Designing a minibinder against Ribonuclease 3

A tyrosine, with a broad ring and a hydroxyl that can hydrogen-bond, lies among the helices of our target, Ribonuclease 3 from Alphaproteobacteria. Enzymes of this family cut double-stranded RNA.

Target sequence: MKDINKIEDSLKYNFKNRQLLESAITHTSILNKKDDYTYERLEFLGDRVLGLSIANLIYKKFLNESEGELARRIAVLVSGKMLAKIAININLQNYIRVSDNFNFSNGQNYSILSDTMEAIIGAIFLDSNYNEVKNVIQLLWKEYILADEMPPKDSKSALQELAMQLKYEMPLYSNYEKEGPDHSPKFTVEVSIKGINKIQGLGQSKKSAEADAANKLLKIIERNSN

The starting binder has 87 residues: HTAEERRAIRGEMIDVMEEQMTELGPRLVRVEEDGDDSPKTLRNVSRKLSLLDRATKVLFEGLRNASDEEVEELRALLKEMRETMAQ

Here is the predicted structure of the unmutated complex.
């Protein structure tokens, strides 16, 4: 657990400035110093590096796909969910430093894993260069880039189609709530089908919250129908 | 534009953006390792990060929507970024 060299082995990258790696794995919940913004700056930088690297890889690999298909692939590959999966694959959860008050194990781990994965990418970029971090990203994302999954359908349309196919009633979206400041709102919404579970969705807009709710319910119905 | 022309334009834009990202790295390292907190240095780094962020967002929208207008906006942003990074 304390042997940080295992992270470097998984990345196939050895840090020259090990303080960058230490900063990348130290979550802001530990910060006691006013001038330590490094984790959040690394995360911001890593997000941008990842987005460009993935766009380049997808654009060059899938020469015959439409722009819409490419965009859908990119959105999946740079998502927080994907970042968390890759973080788990390299056992990052064993090395992330959080405060004792932070309950890392109770199921809300994806955002910390995602943010730390981006911070590590930003740290590699600063410790080296864009070409080096692009090679690390290619290695880590290889399995998911090669996966033959189709880009996701619009989740609201897919849920409605499945409901009609199974002779369920139409999905209903209700209980809209908005929280947070107007410049960074958090919307929640519930989707339900009569006789089926209600599922809550989250988003930065009503539309994205509905899509999230629909996607979650779609997956539950598809699992139970098999 | 034809599908072939749009693909060629987007490929060129990706290459230019990668060149700019490659040049940005050494400038960021000077700020982080040298401890140069001067207002001018911090403003320059912040401006370059902001330009990169906007260019990346416009690039992804241009890939999805294939709008000639969005492609021209990306070109203008990349030209501005290139001029800013040369400083």
């Amino acid at each position: 657990m304390k042997d940080i060299n295992k992270i470097e082995d998984s990345l196939k990258y050895n840090f020259k400035n090990r303080q960058l790696l230490e900063s990348a794995i130290t979550h802001t919940s530990i910060l006691n110093k006013k001038d330590d913004y490094t984790y959040e700056r690394l995360e911001f930088l890593g997000d941008r590096v990842l987005g460009l690297s993935i766009a380049n890889l997808i654009y060059k690999k899938f020469l015959n796909e439409s722009e819409g298909e490419l965009a859908r692939r990119i959105a999946v590959l740079v998502s927080g969910k994907m970042l968390a999966k890759i973080a788990i694959n390299i056992n990052l959860q064993n090395y992330i430093r959080v405060s004792d008050n932070f309950n890392f194990s109770n199921g809300q781990n994806y955002s910390i894993l995602s943010d730390t994965m981006e911070a590590i990418i930003g740290a590699i970029f600063l410790d080296s260069n864009y070409n080096e971090v692009k090679n690390v990203i290619q290695l880590l994302w290889k399995e998911y880039i090669l996966a033959d999954e189709m880009p996701p359908k619009d989740s609201k349309s897919a849920l409605q189609e499945l409901a009609m196919q199974l002779k369920y009633e139409m999905p209903l979206y209700s209980n809209y709530e908005k929280e947070g400041p107007d410049h960074s709102p958090k919307f929640t919404v519930e989707v339900s089908i009569k006789g089926i579970n209600k599922i809550q969705g989250l988003g930065q807009s009503k539309k994205s919250a509905e899509a999230d709710a629909a996607n979650k319910l779609l997956k539950i119905i598809e699992r139970n129908s098999n | 534009h034809t599908a072939e022309e749009r693909r060629a334009i987007r490929g060129e834009m990706i290459d230019v953006m990668e060149e700019q990202m490659t040049e940005l790295g050494p400038r960021l390292v000077r700020v982080e390792e040298d401890g140069d907190d001067s207002p001018k240095t911090l403003r320059n780094v912040s401006r370059k990060l902001s330009l990169l962020d906007r260019a990346t967002k416009v690039l992804f929208e241009g890939l999805r929507n294939a709008s000639d207008e969005e492609v021209e906006e990306l070109r203008a942003l990349l030209k501005e970024m290139r001029e800013t990074m040369a400083q």

All structures and outcomes here are computed, and none has been tested in the laboratory. Each trial mutates the best design so far and is compared with it. At the outset, the binder has no reliable predicted position on the target.

Trial 1 makes Asp53Arg in the binder's second helix, and it is predicted to be deleterious. The charge flips from negative to positive, but neither version docks convincingly, so there are no contacts to explain the result.

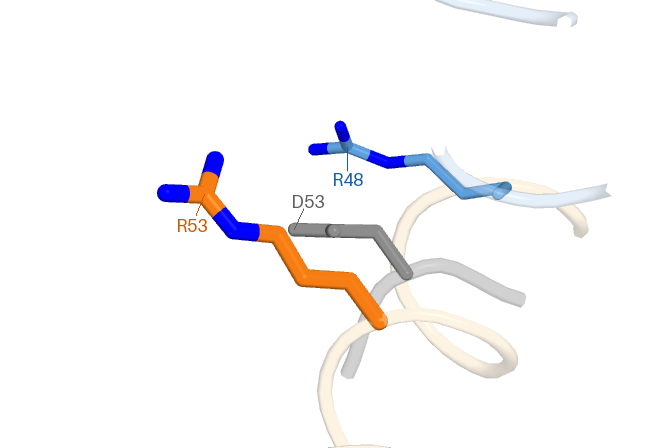
Asp53Arg near target Arg48, with the old side chain gray, the new one orange and target residues blue. These views use one predicted model apiece and draw its polar contacts as dashes; some don't hold up in repeat predictions, and the text doesn't count them.

Trial 2 pairs Glu18His in the first helix with Arg64Gln in the second, and the predicted effect is deleterious. Two charges disappear, and the binder's placement remains uncertain.

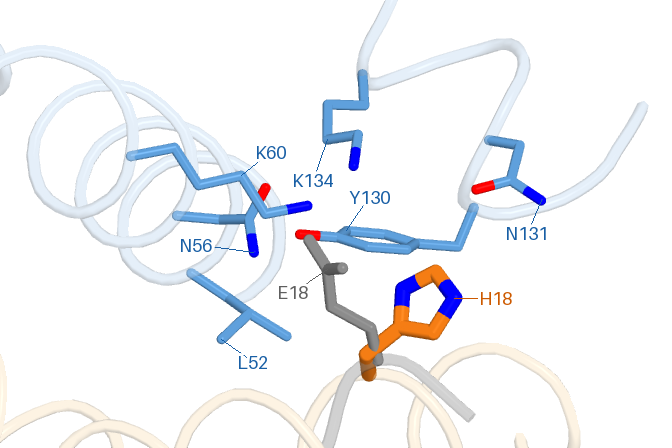
Glu18His with target residues including Leu52, Asn56, Tyr130 and Lys134.

In trial 3, Glu18Ile, Leu28Trp and Arg64Leu are together predicted to be deleterious. Adding hydrophobic surface to both helices does not settle the binder on the target.

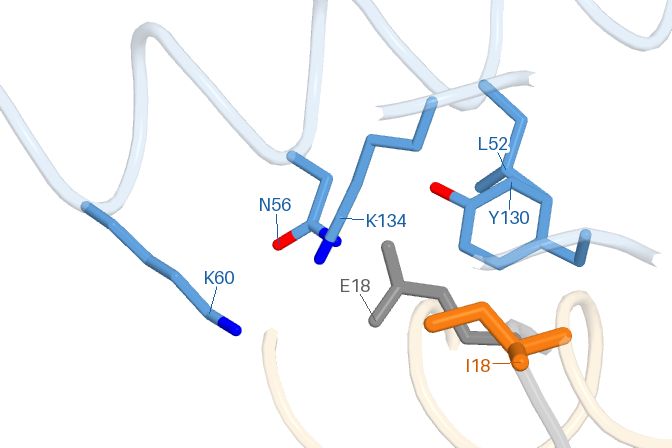
Glu18Ile with target residues including Leu52, Asn56, Tyr130 and Lys134.

Ile14Leu and Leu59Lys, in trial 4, are predicted to be deleterious. One reshapes a first-helix side chain and the other charges a hydrophobic second-helix position, but again there is no dependable interface to interpret.

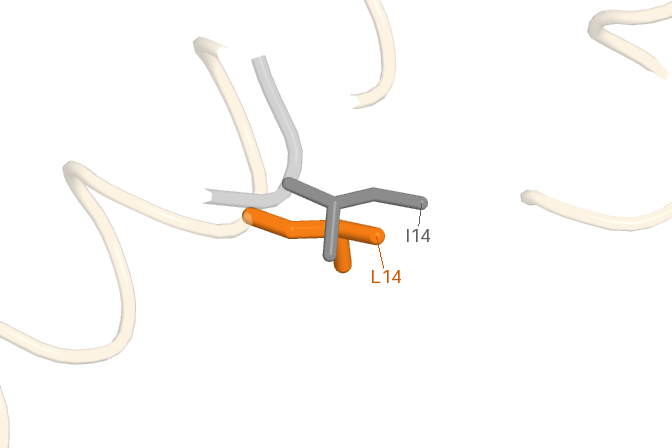
Ile14Leu, with the old binder laid onto the new pose and no target residue close enough to draw.

Trial 5 brings Arg7Glu and Glu32Asp to the first helix, a combination predicted to be deleterious. Reversing one charge and shortening an acidic side chain leaves the docking unresolved, and the starting sequence remains the best design so far.

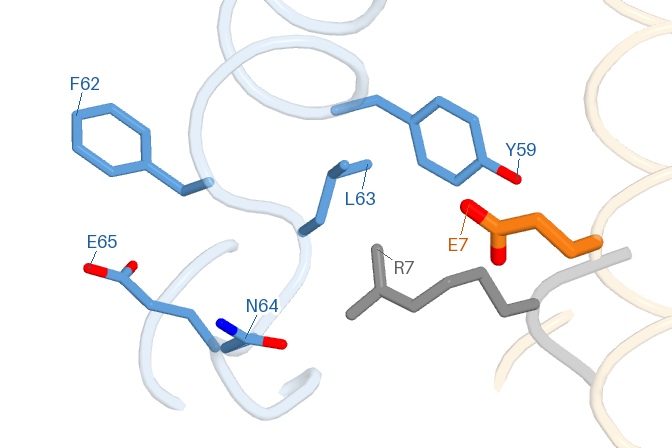
Arg7Glu with target Tyr59, Phe62, Leu63, Asn64 and Glu65.

Trial 6 makes Leu59Phe alone, which is predicted to be strongly beneficial. The binder now takes a well-defined position, with its Phe59 against the target's Ala55 and Tyr59. A flat ring probably covers the small alanine and meets the tyrosine more fully than leucine can. This becomes the best design so far.

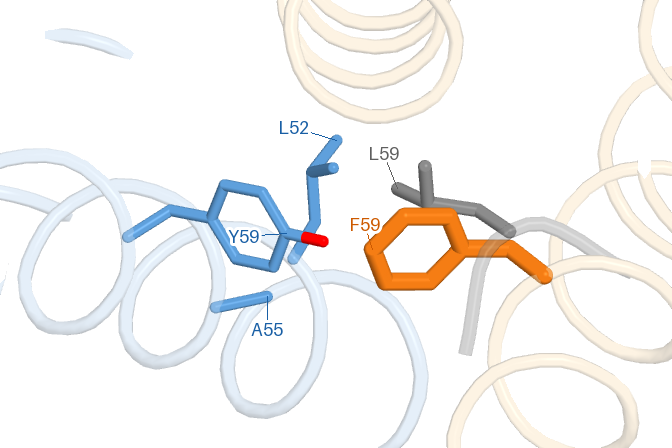
Leu59Phe with target Leu52, Ala55 and Tyr59.

For trial 7, Gly11Ile, Ile14Phe and Phe60Lys, the prediction is strongly deleterious. Beforehand, binder Gly11 grazes target Tyr59, binder Ile14 rests on target Ala55, Asn56 and Tyr59, and binder Phe60 covers target Gly51, Ala55 and Ile74. Afterward, the docking is unreliable. Crowding in the first helix or a charge on that nonpolar patch could each be responsible.

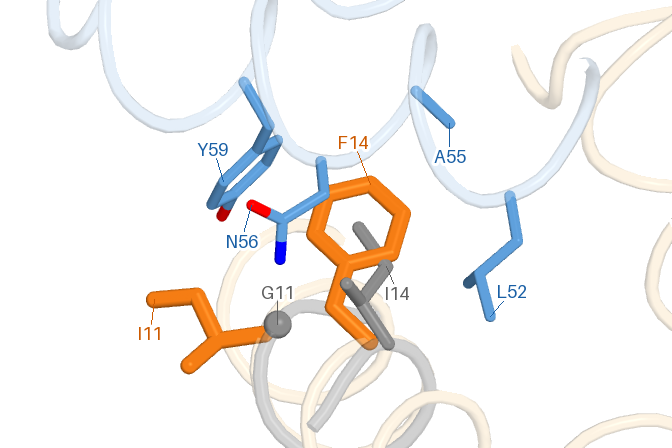
Ile14Phe and Gly11Ile with target Leu52, Ala55, Asn56 and Tyr59.

Trial 8 combines Arg7Thr, Ile14Tyr and Ala66Asn, and is predicted to be strongly deleterious. The defined interface vanishes. Binder Arg7 had hydrogen-bonded to the target backbone at Tyr59, Phe62 and Glu65, a span threonine is probably too short to cover. Position 14 again receives a bulky ring, while the binder's loop residue Ala66 had only brushed target Glu67. The three effects cannot be separated.

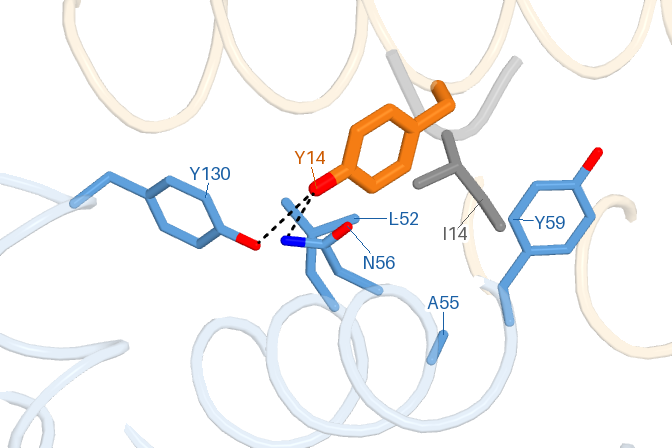
Ile14Tyr with target Leu52, Ala55, Asn56, Tyr59 and Tyr130.

In trial 9, Gly25Gln and Asp53Arg are predicted to be beneficial. Binder Gly25 hardly reaches target Phe125, whereas glutamine hydrogen-bonds to the target backbone at Phe125, Leu126 and Ser128 and lies against Phe125 and Asn129. Meanwhile, binder position 53 trades a salt bridge with target Arg48 for a glancing contact. Glutamine looks the likelier source of the gain, though it is never tried alone. Both mutations are carried forward.

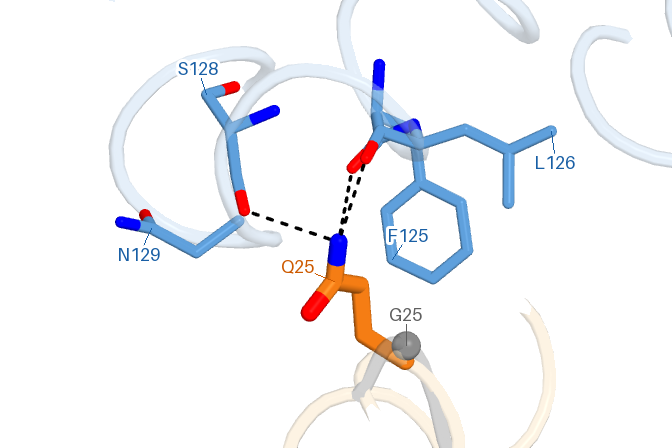
Gly25Gln with target Phe125, Leu126, Ser128 and Asn129.

Met17Asn and Gln25Tyr make up trial 10, with a strongly deleterious predicted outcome. The binder loses its clear placement. In the first helix, asparagine is a short, polar replacement for a methionine that leaned on target Leu52, and tyrosine lacks the amide with which glutamine bonded to the target backbone. Either change could matter.

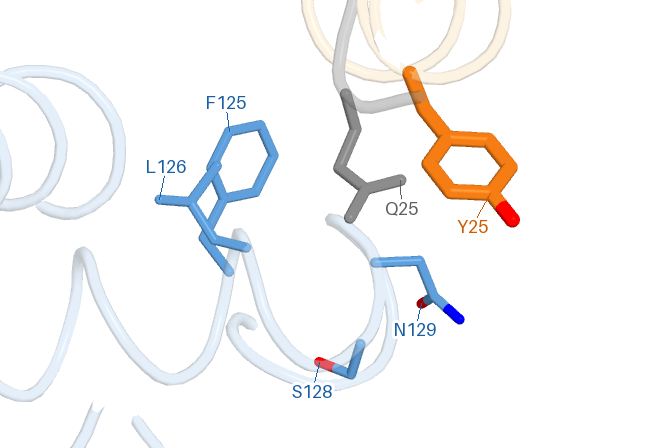
Gln25Tyr, with the variant laid onto the earlier design's pose, beside target Phe125, Leu126, Ser128 and Asn129.

Trial 11 tries Arg6Glu, Gln25Val and Ala66Ser, which are predicted to be strongly deleterious. No trustworthy docking survives. Binder Arg6 had formed a salt bridge with target Glu67, which glutamate might repel, and valine's side chain cannot hydrogen-bond at all. Both replacements of Gln25 accompany large losses, suggesting that its amide matters, although other mutations come along each time.

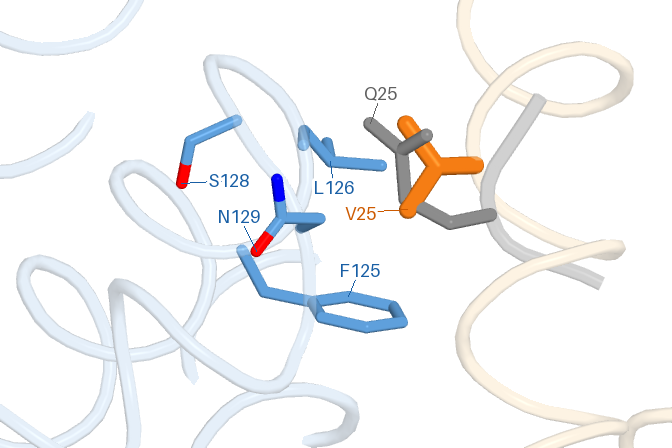
Gln25Val with target Phe125, Leu126, Ser128 and Asn129.

The prediction for trial 12, Leu28Phe with Leu63Ile, is deleterious. Binder position 28 keeps target Leu126 but exchanges Phe125 for Leu45. Binder Leu63 had nestled against target Tyr59 and Ala71, while isoleucine only skims Glu67. Binder Phe59 also loses target Tyr59, although binder Arg7 gains a hydrogen bond to the backbone of target Leu63. Looser packing around the tyrosine may explain the decline.

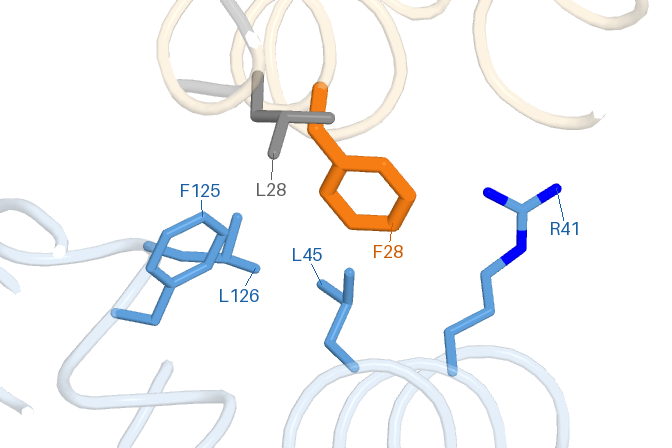
Leu28Phe with target Arg41, Leu45, Phe125 and Leu126.

Trial 13 makes the single mutation Arg10Glu, predicted to be strongly deleterious. In the first helix, Arg10 lies along target Tyr59 and forms a salt bridge with target Glu67. With glutamate, the binder no longer docks reliably. A long, positive side chain suits both neighbors, while a shorter, negative one probably covers less of the ring and repels Glu67.

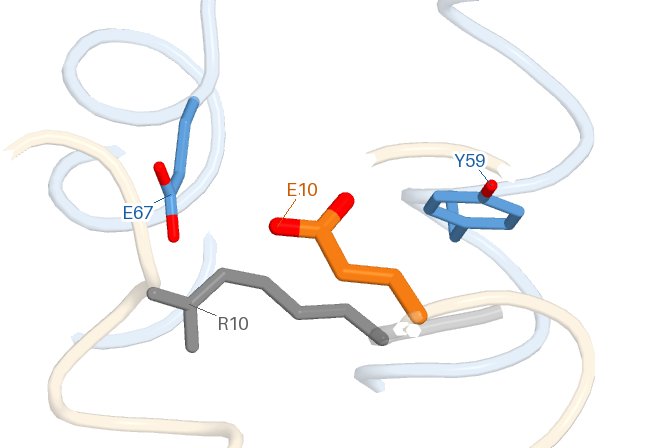
Arg10Glu with target Tyr59 and Glu67.

In trial 14, Gln20Leu, Ser38Thr and Phe59Trp are predicted to be beneficial. Binder positions 20, in the first helix, and 38, in a loop, make no lasting target contact before or after. Tryptophan keeps target Ala55 and Tyr59 and also reaches Ile74, so its larger ring plausibly contributes, though it is not tested separately. Elsewhere, binder Asp15 gains a salt bridge with target Lys60, and binder Arg7 bonds to the backbone of target Leu63. All three mutations stay.

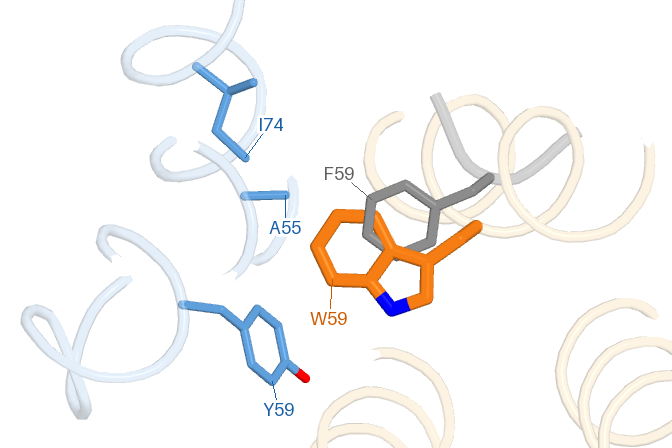
Phe59Trp with target Ala55, Tyr59 and Ile74.

Arg6Ile and Met17Phe, in trial 15, are predicted to be strongly deleterious. The binder's position becomes uncertain, taking with it the salt bridge to target Glu67 and the methionine's contact with target Leu52. Both polar asparagine and rigid phenylalanine at binder position 17 have now appeared in poorer designs, hinting that a flexible, nonpolar chain fits there.

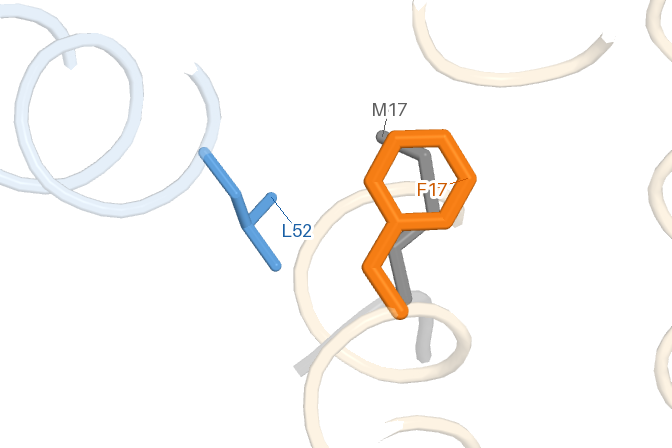
Met17Phe with target Leu52.

Trial 16 introduces Arg6Asp and Asp15Glu, and the predicted result is deleterious. Binder Asp6 puts a negative charge beside target Glu67, where arginine had paired with it. Binder Glu15, despite keeping its charge, loses the salt bridge to target Lys60, and binder Arg7 loses a backbone hydrogen bond with target Tyr59. Repulsion and the lost bonds may all contribute.

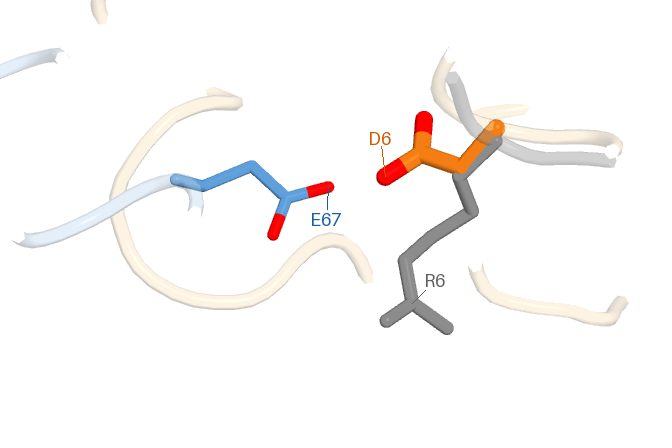
Arg6Asp with target Glu67.

Trial 17 pairs Arg6Asn with Met13Ala and is predicted to be beneficial. Binder position 6 gives up its salt bridge to target Glu67, and position 13, also in the first helix, makes no persistent target contact in either form. Binder Arg7 gains a hydrogen bond to target Tyr59 while slipping off target Leu63, binder Ile14 gains target Leu52, and binder Leu63 gains target Tyr59. The benefit may come from this resettling, since the mutated residues' own contacts do not explain it. The Arg6 salt bridge appears dispensable, and both mutations are kept.

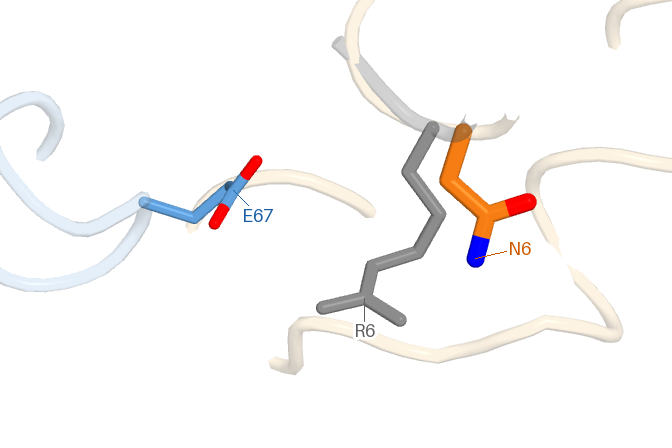
Arg6Asn with target Glu67.

The design from trial 17 is the best overall, with a confidently modelled interface and a large predicted improvement over the start. It carries Arg6Asn, Met13Ala, Gln20Leu, Gly25Gln, Ser38Thr, Asp53Arg and Leu59Trp.

Final sequence: HTAEENRAIRGEAIDVMEELMTELQPRLVRVEEDGDDTPKTLRNVSRKLSLLRRATKVWFEGLRNASDEEVEELRALLKEMRETMAQ

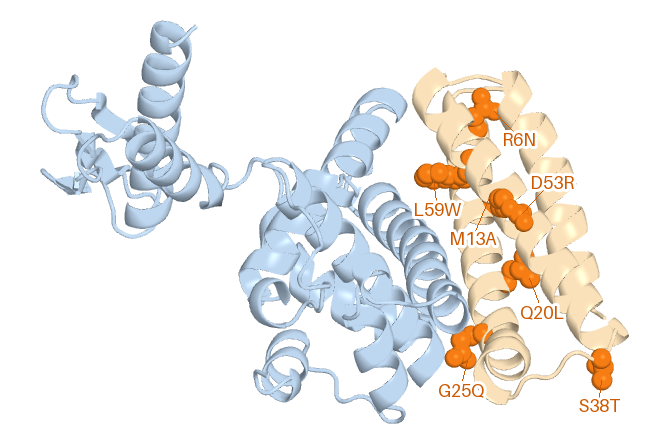
The final complex, with the target pale blue, the binder pale orange and side chains that differ from the start as orange spheres.

The predictions favor a binder that surrounds target Tyr59 and covers the nonpolar patch beside it, at Leu52, Ala55 and Ile74. The clearest evidence is for an aromatic ring at binder position 59 and arginine at position 10, the latter pairing with target Glu67. Binder Arg7 supplies hydrogen bonds, while Ile14, Met17, Phe60 and Leu63 complete the hydrophobic cover.

Further along, the models favor binder Gln25 bonding to the target backbone at Phe125, Leu126 and Ser128, flanked by nonpolar Met21, Leu28 and Val29. Binder Asp15, Glu18 and Glu32 meet target Lys60, Lys134 and Arg41 with opposite charges.

Above all, the predictions disfavor negative charge near target Glu67. Less certainly, because these mutations come in groups, they also disfavor rings at binder positions 14 and 17, a charge at 60, isoleucine at 63 and loss of the amide at 25.